# Substitutions in a minibinder against a cupin type-2 domain-containing protein

Target, a cupin type-2 domain-containing protein: MKRNLDEIPWQERRSPKGRYHLFQKEISLALGGKKDVGRWGGGHPFDVTLVRIPPGAVNWPLHAHAAQWELYGVQEGNGRVRMGEERWEVVSGDWFLAKPQEAHQIENPGPGDLLLLVVSNHPEADVTFYPTSGKFFLKPERKIVRESPLSYYDGEE

Starting binder: GEEEEREKLQKQIQSLIEQNQELVEEQAKTDDSEKSQQLIRRASQNSEEAEDLVDEAERKGVELEILNEMLKPLFKMVNKMIKRLFKIRMQ

All structures and binding outcomes here are computed predictions, not laboratory measurements.

## E51S, K72R and N79Q

What do these substitutions do to the starting binder?

Predicted binding is essentially unchanged, so the start remains the working design. Ser51 gives up salt bridges to target Arg82 and Arg87, while position 72 stays peripheral. The longer Gln79 preserves hydrogen bonds to the target backbone at Gln101 and Ala103 and also reaches Glu85.

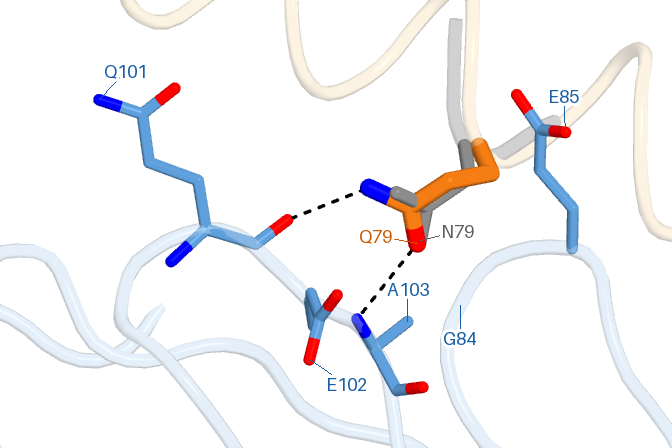
N79Q near target Gly84, Glu85, Gln101 and Ala103, with the old side chain gray, the new one orange and target residues blue. Here and below, any dashes link polar atoms that lie close in one sampled model; a bond that most other predictions lack is treated as absent in the text.

## E48D, E51S and N79Q

What if E48D replaces K72R in that combination?

The candidate again finishes about level in silico and is set aside. Asp48 keeps a hydrogen bond to target Thr132 and gains a salt bridge to Arg82, perhaps offsetting the loss of binder Glu51, but packing against Thr132 thins.

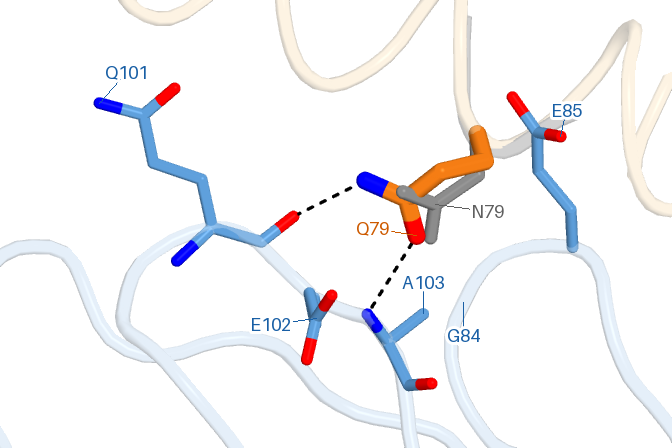
N79Q beside target Gly84, Glu85, Gln101 and Ala103.

## L71K, K83R and R89E

How does the third helix take these substitutions?

Predicted binding is sharply reduced, and the candidate cannot be placed reliably. In the working design, Leu71 lies against target Arg87, Lys83 grazes target Gln101, and Arg89 meets target Phe136 and Glu147. Reversing the charge at 89 plausibly turns its salt bridge with Glu147 into repulsion.

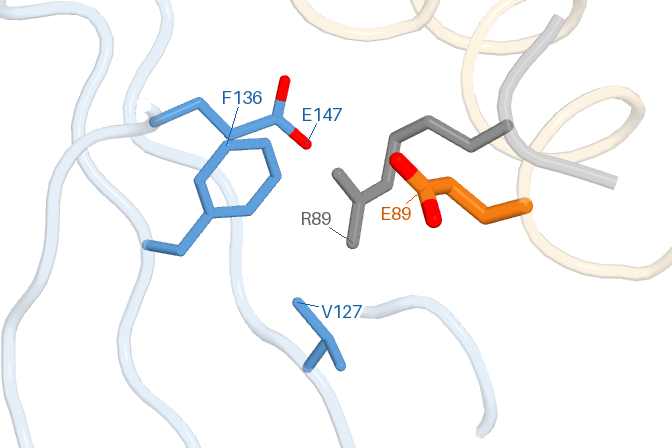
R89E beside target Val127, Phe136 and Glu147.

## E51I, K76Y and F86V

How does this trio compare with the start?

It falls far behind in the prediction. Ile51 loses the salt bridges, although earlier candidates tolerate that, and Tyr76 still meets target Glu85. The likelier cause is Val86, which retains target Gln101 but loses Ala66, suggesting that it is too small to replace the ring.

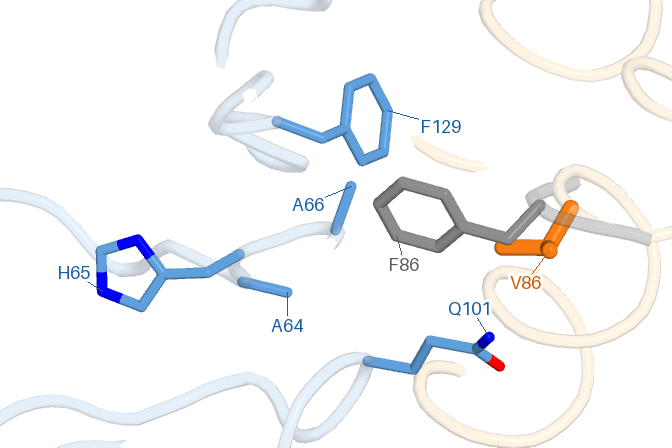
F86V among target Ala64, His65, Ala66, Gln101 and Phe129.

## R41V and N79K

What follows from removing one positive charge and adding another?

The pair is predicted to impair binding. Val41 only skims target Ser133, where arginine rested. Lys79 gains a salt bridge to target Glu102 but loses the backbone hydrogen bonds, which may matter more here than charge pairing.

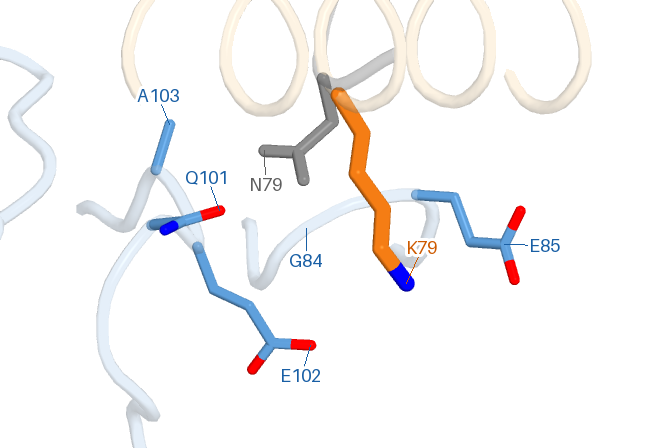
N79K beside target Gly84, Gln101, Glu102 and Ala103.

## Q37S, E51S and N79Q

What happens when Q37S accompanies E51S and N79Q?

Predicted binding is improved, and this becomes the working design. Ser37 stays against target Phe129 and Phe136 but drops its hydrogen bond to Glu147. Binder Glu34 now rests against Glu147, and binder Gln45 bonds to the backbone of target Thr132, while several contacts with target Arg87 and Glu85 disappear. Earlier candidates carrying E51S and N79Q come out level, which suggests that the smaller residue at 37 helps the helix settle.

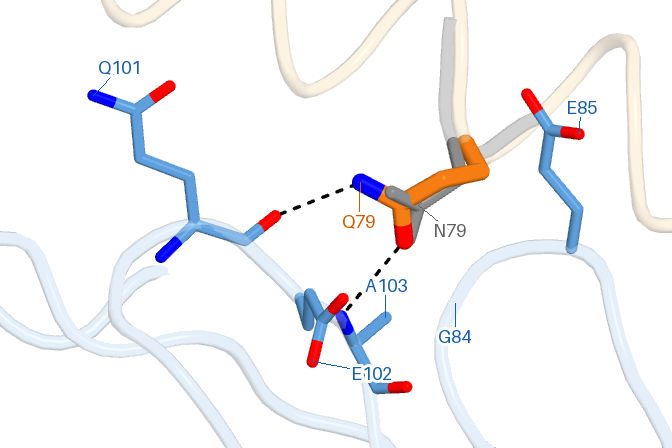
N79Q with target Gly84, Glu85, Gln101 and Ala103.

## Q79V and F86M

How do valine and methionine fare at these positions?

They are predicted to destabilize the complex severely, leaving no dependable pose. Valine's side chain cannot reproduce the hydrogen bonds of binder Gln79. Methionine replaces a ring that nestles among target Ala64, His65, Ala66, Gln101 and Phe129. Either loss could be responsible.

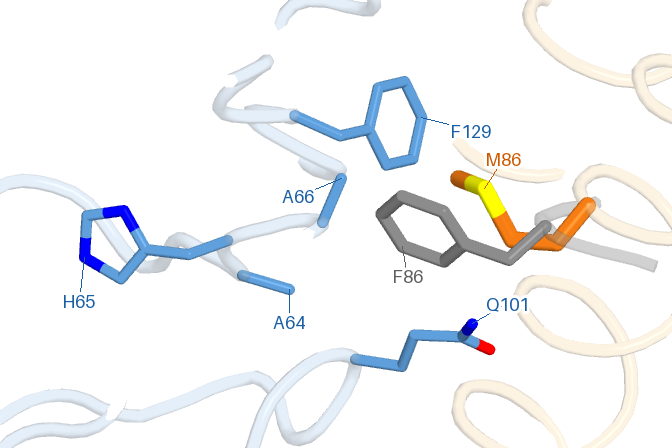
F86M among target Ala64, His65, Ala66, Gln101 and Phe129.

## L71F and F86M

What if the binder gains a ring at 71 and gives one up at 86?

The candidate underperforms badly in silico. Phe71 leans on target Arg87, which leucine hardly reached, but Met86 retains only target Gln101, and binder Glu34 loses its packing against target Glu147. A flexible chain seems a poor substitute for the broad ring at 86.

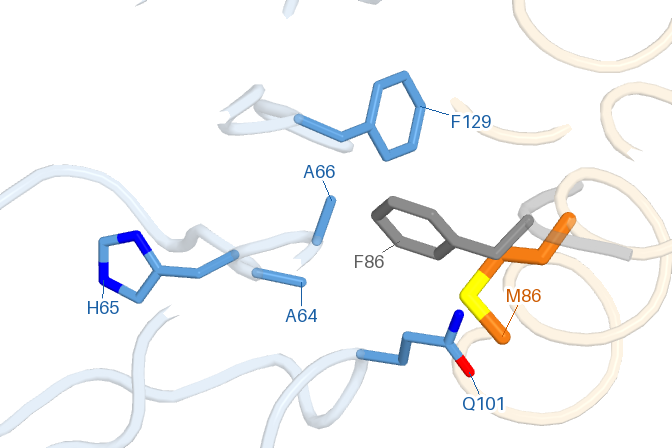
F86M with target Ala64, His65, Ala66, Gln101 and Phe129.

## D55Y, F75Q and F86M

How does F86M do alongside D55Y and F75Q?

Predicted binding is reduced. Tyr55 removes a negative charge near target Glu107 but finds no lasting partner. Gln75 trades phenylalanine's contact with target Arg82 for hydrogen bonds to Arg87 and the backbone of Gly84 and Glu86. These may partly compensate for Met86, which again holds only target Gln101.

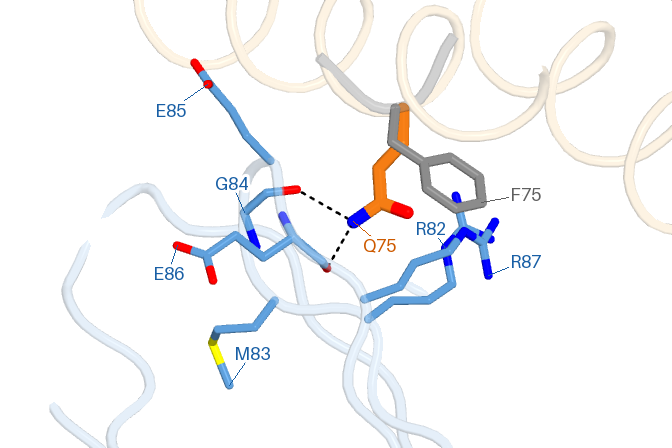
F75Q beside target Arg82, Gly84, Glu85, Glu86 and Arg87.

## S44Q, Q79V and I82Q

What comes of changing these positions on both contacting helices?

Predicted binding drops steeply, with no trustworthy placement. In the working design, binder Ser44 and Ile82 both touch target Pro131. Glutamine may be too bulky at 44 and too polar at 82, while Val79 removes the amide that bonds to the target backbone.

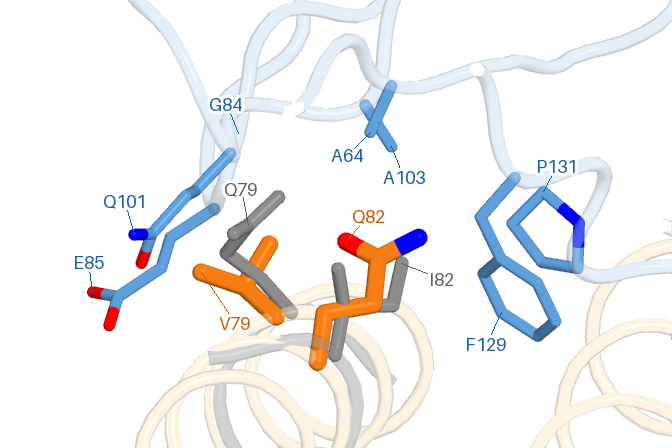
I82Q and Q79V, laid onto the working design's pose, near target Gln101, Ala103, Phe129 and Pro131.

## S33Y, E34H and F75D

What is the effect of rings at 33 and 34 with an acid at 75?

The combination is predicted to impair binding greatly. Tyr33 exchanges a hydrogen bond to target Glu147 for packing, His34 bonds to that glutamate, and Asp75 forms salt bridges with target Arg82 and Arg87. However, binder Ser37 and Ile82 lose target Phe129, and binder Leu85 loses target Phe136. The new charge pairs apparently cannot repay that lost packing.

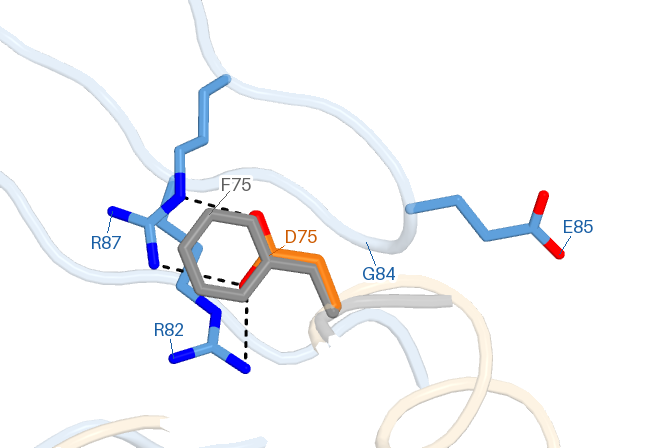
F75D near target Arg82 and Arg87.

## E34A and Q45R

How does the second helix respond to this pair?

The candidate comes out ahead in the prediction and becomes the working design. Ala34 sits against target Glu147 and Ser148, whereas glutamate met Glu147 and Pro149. Arg45 preserves the hydrogen bond to the backbone of target Thr132. Removing an acid beside Glu147 may ease repulsion, though neither substitution is tested alone.

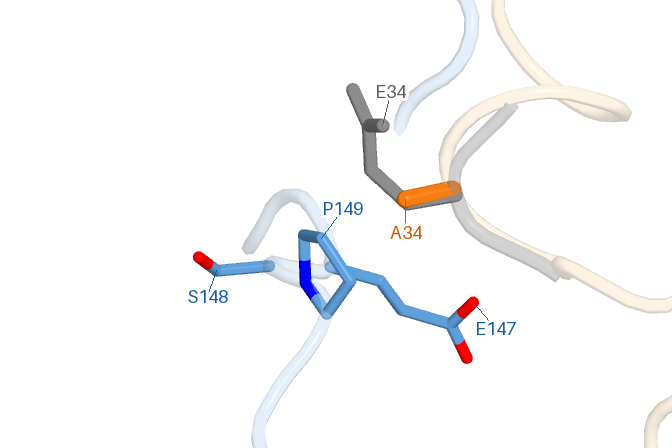
E34A beside target Glu147, Ser148 and Pro149.

## D32F, S44D and F75I

Where do these substitutions leave the binder?

It lands far behind in silico, without a reliable pose. Binder Asp32 only brushed target Pro149, so the other sites are likelier causes. Asp44 puts a charge where serine fitted against target Pro131 and Thr132, and Ile75 removes the flat ring lying against target Arg82 and Arg87.

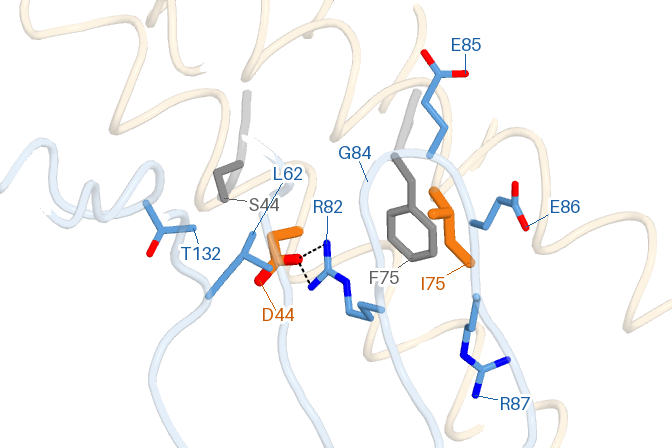
F75I and S44D with target Leu62, Arg82, Arg87 and Thr132.

## S33D, E58I and K72E

What does this redistribution of charge do?

It is predicted to destabilize the complex strongly. Asp33 replaces a hydrogen bond to target Glu147 with a probably repulsive like charge, and binder Ser37 loses target Phe136. Ile58 forfeits a salt bridge to target Arg80, while position 72 remains marginal.

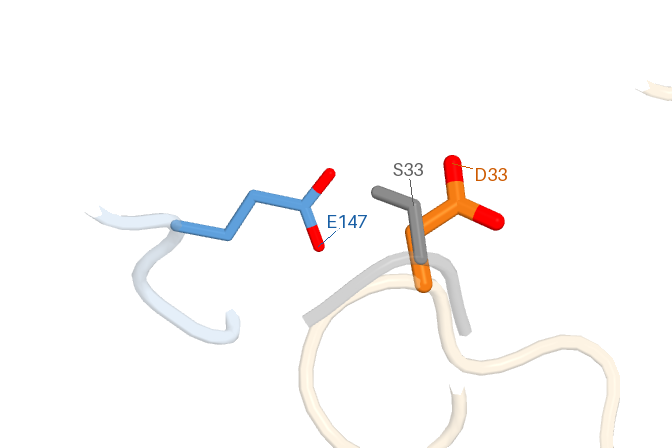
S33D beside target Glu147.

## R41K, S44Q and Q79N

How do substitutions that preserve charge and polarity fare?

Predicted binding is greatly reduced, and the pose is uncertain. Lys41 replaces an arginine touching target Ser133, and Asn79 restores a residue the starting binder accommodates. Suspicion therefore falls on Gln44, which may crowd target Pro131 and Thr132.

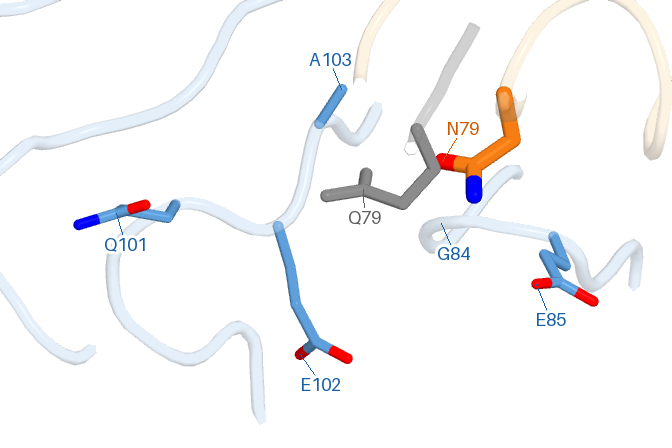
Q79N near target Gly84, Glu85, Gln101 and Ala103.

## Q21K, I40V and E58K

What happens with added lysines and a smaller residue at 40?

The candidate outperforms the working design in silico and replaces it. Val40 keeps isoleucine's contacts with target Phe129 and Pro131. Neither lysine engages the target steadily, so position 58 loses its salt bridge to target Arg80. Binder Arg41 now reaches target Gly134, and binder Ser51 bonds to target Arg87. The helix may sit differently, but the contacts do not single out a cause.

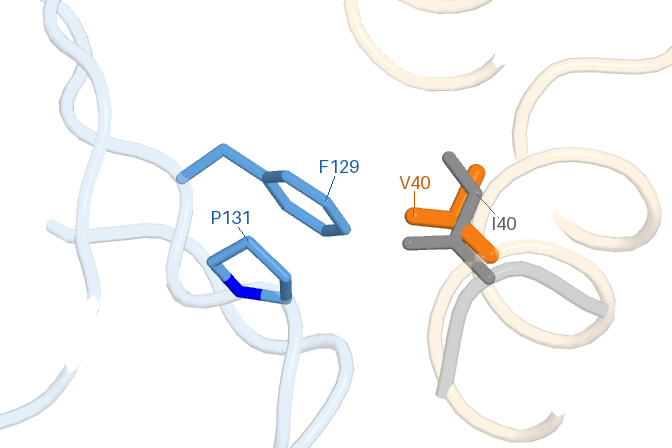
I40V beside target Phe129 and Pro131.

## What this target wants from a binder

The best design carries Q21K, E34A, Q37S, I40V, Q45R, E51S, E58K and N79Q. Its predicted binding is far better than the start's, and its interface is modelled with confidence.

Final binder: GEEEEREKLQKQIQSLIEQNKELVEEQAKTDDSAKSSQLVRRASRNSEEASDLVDEAKRKGVELEILNEMLKPLFKMVQKMIKRLFKIRMQ

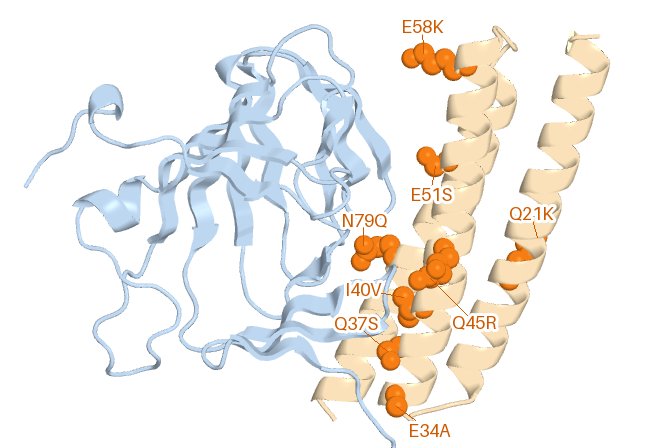
The final complex, with the target pale blue, the binder pale orange and side chains that differ from the start as orange spheres.

The predictions favor covering target Phe129, Pro131 and Phe136 with compact or hydrophobic side chains: binder Ser37, Val40, Ile82 and Leu85. They also favor phenylalanine at binder positions 75 and 86, a small serine at 44, and an amide at 79 to bond with the target backbone. Around target Glu147, they prefer binder Ser33, Ala34 and Arg89, which supply a hydrogen bond, neutral packing and a salt bridge.

Because substitutions come in groups, what to avoid is inferred: acids at 33 or 89, bulk or charge at 44, a polar residue at 82, and loss of the amide at 79 or either ring. The salt bridges from 51 and 58 appear dispensable, and the predictions do not favor adding new ones at the expense of packing or backbone hydrogen bonds.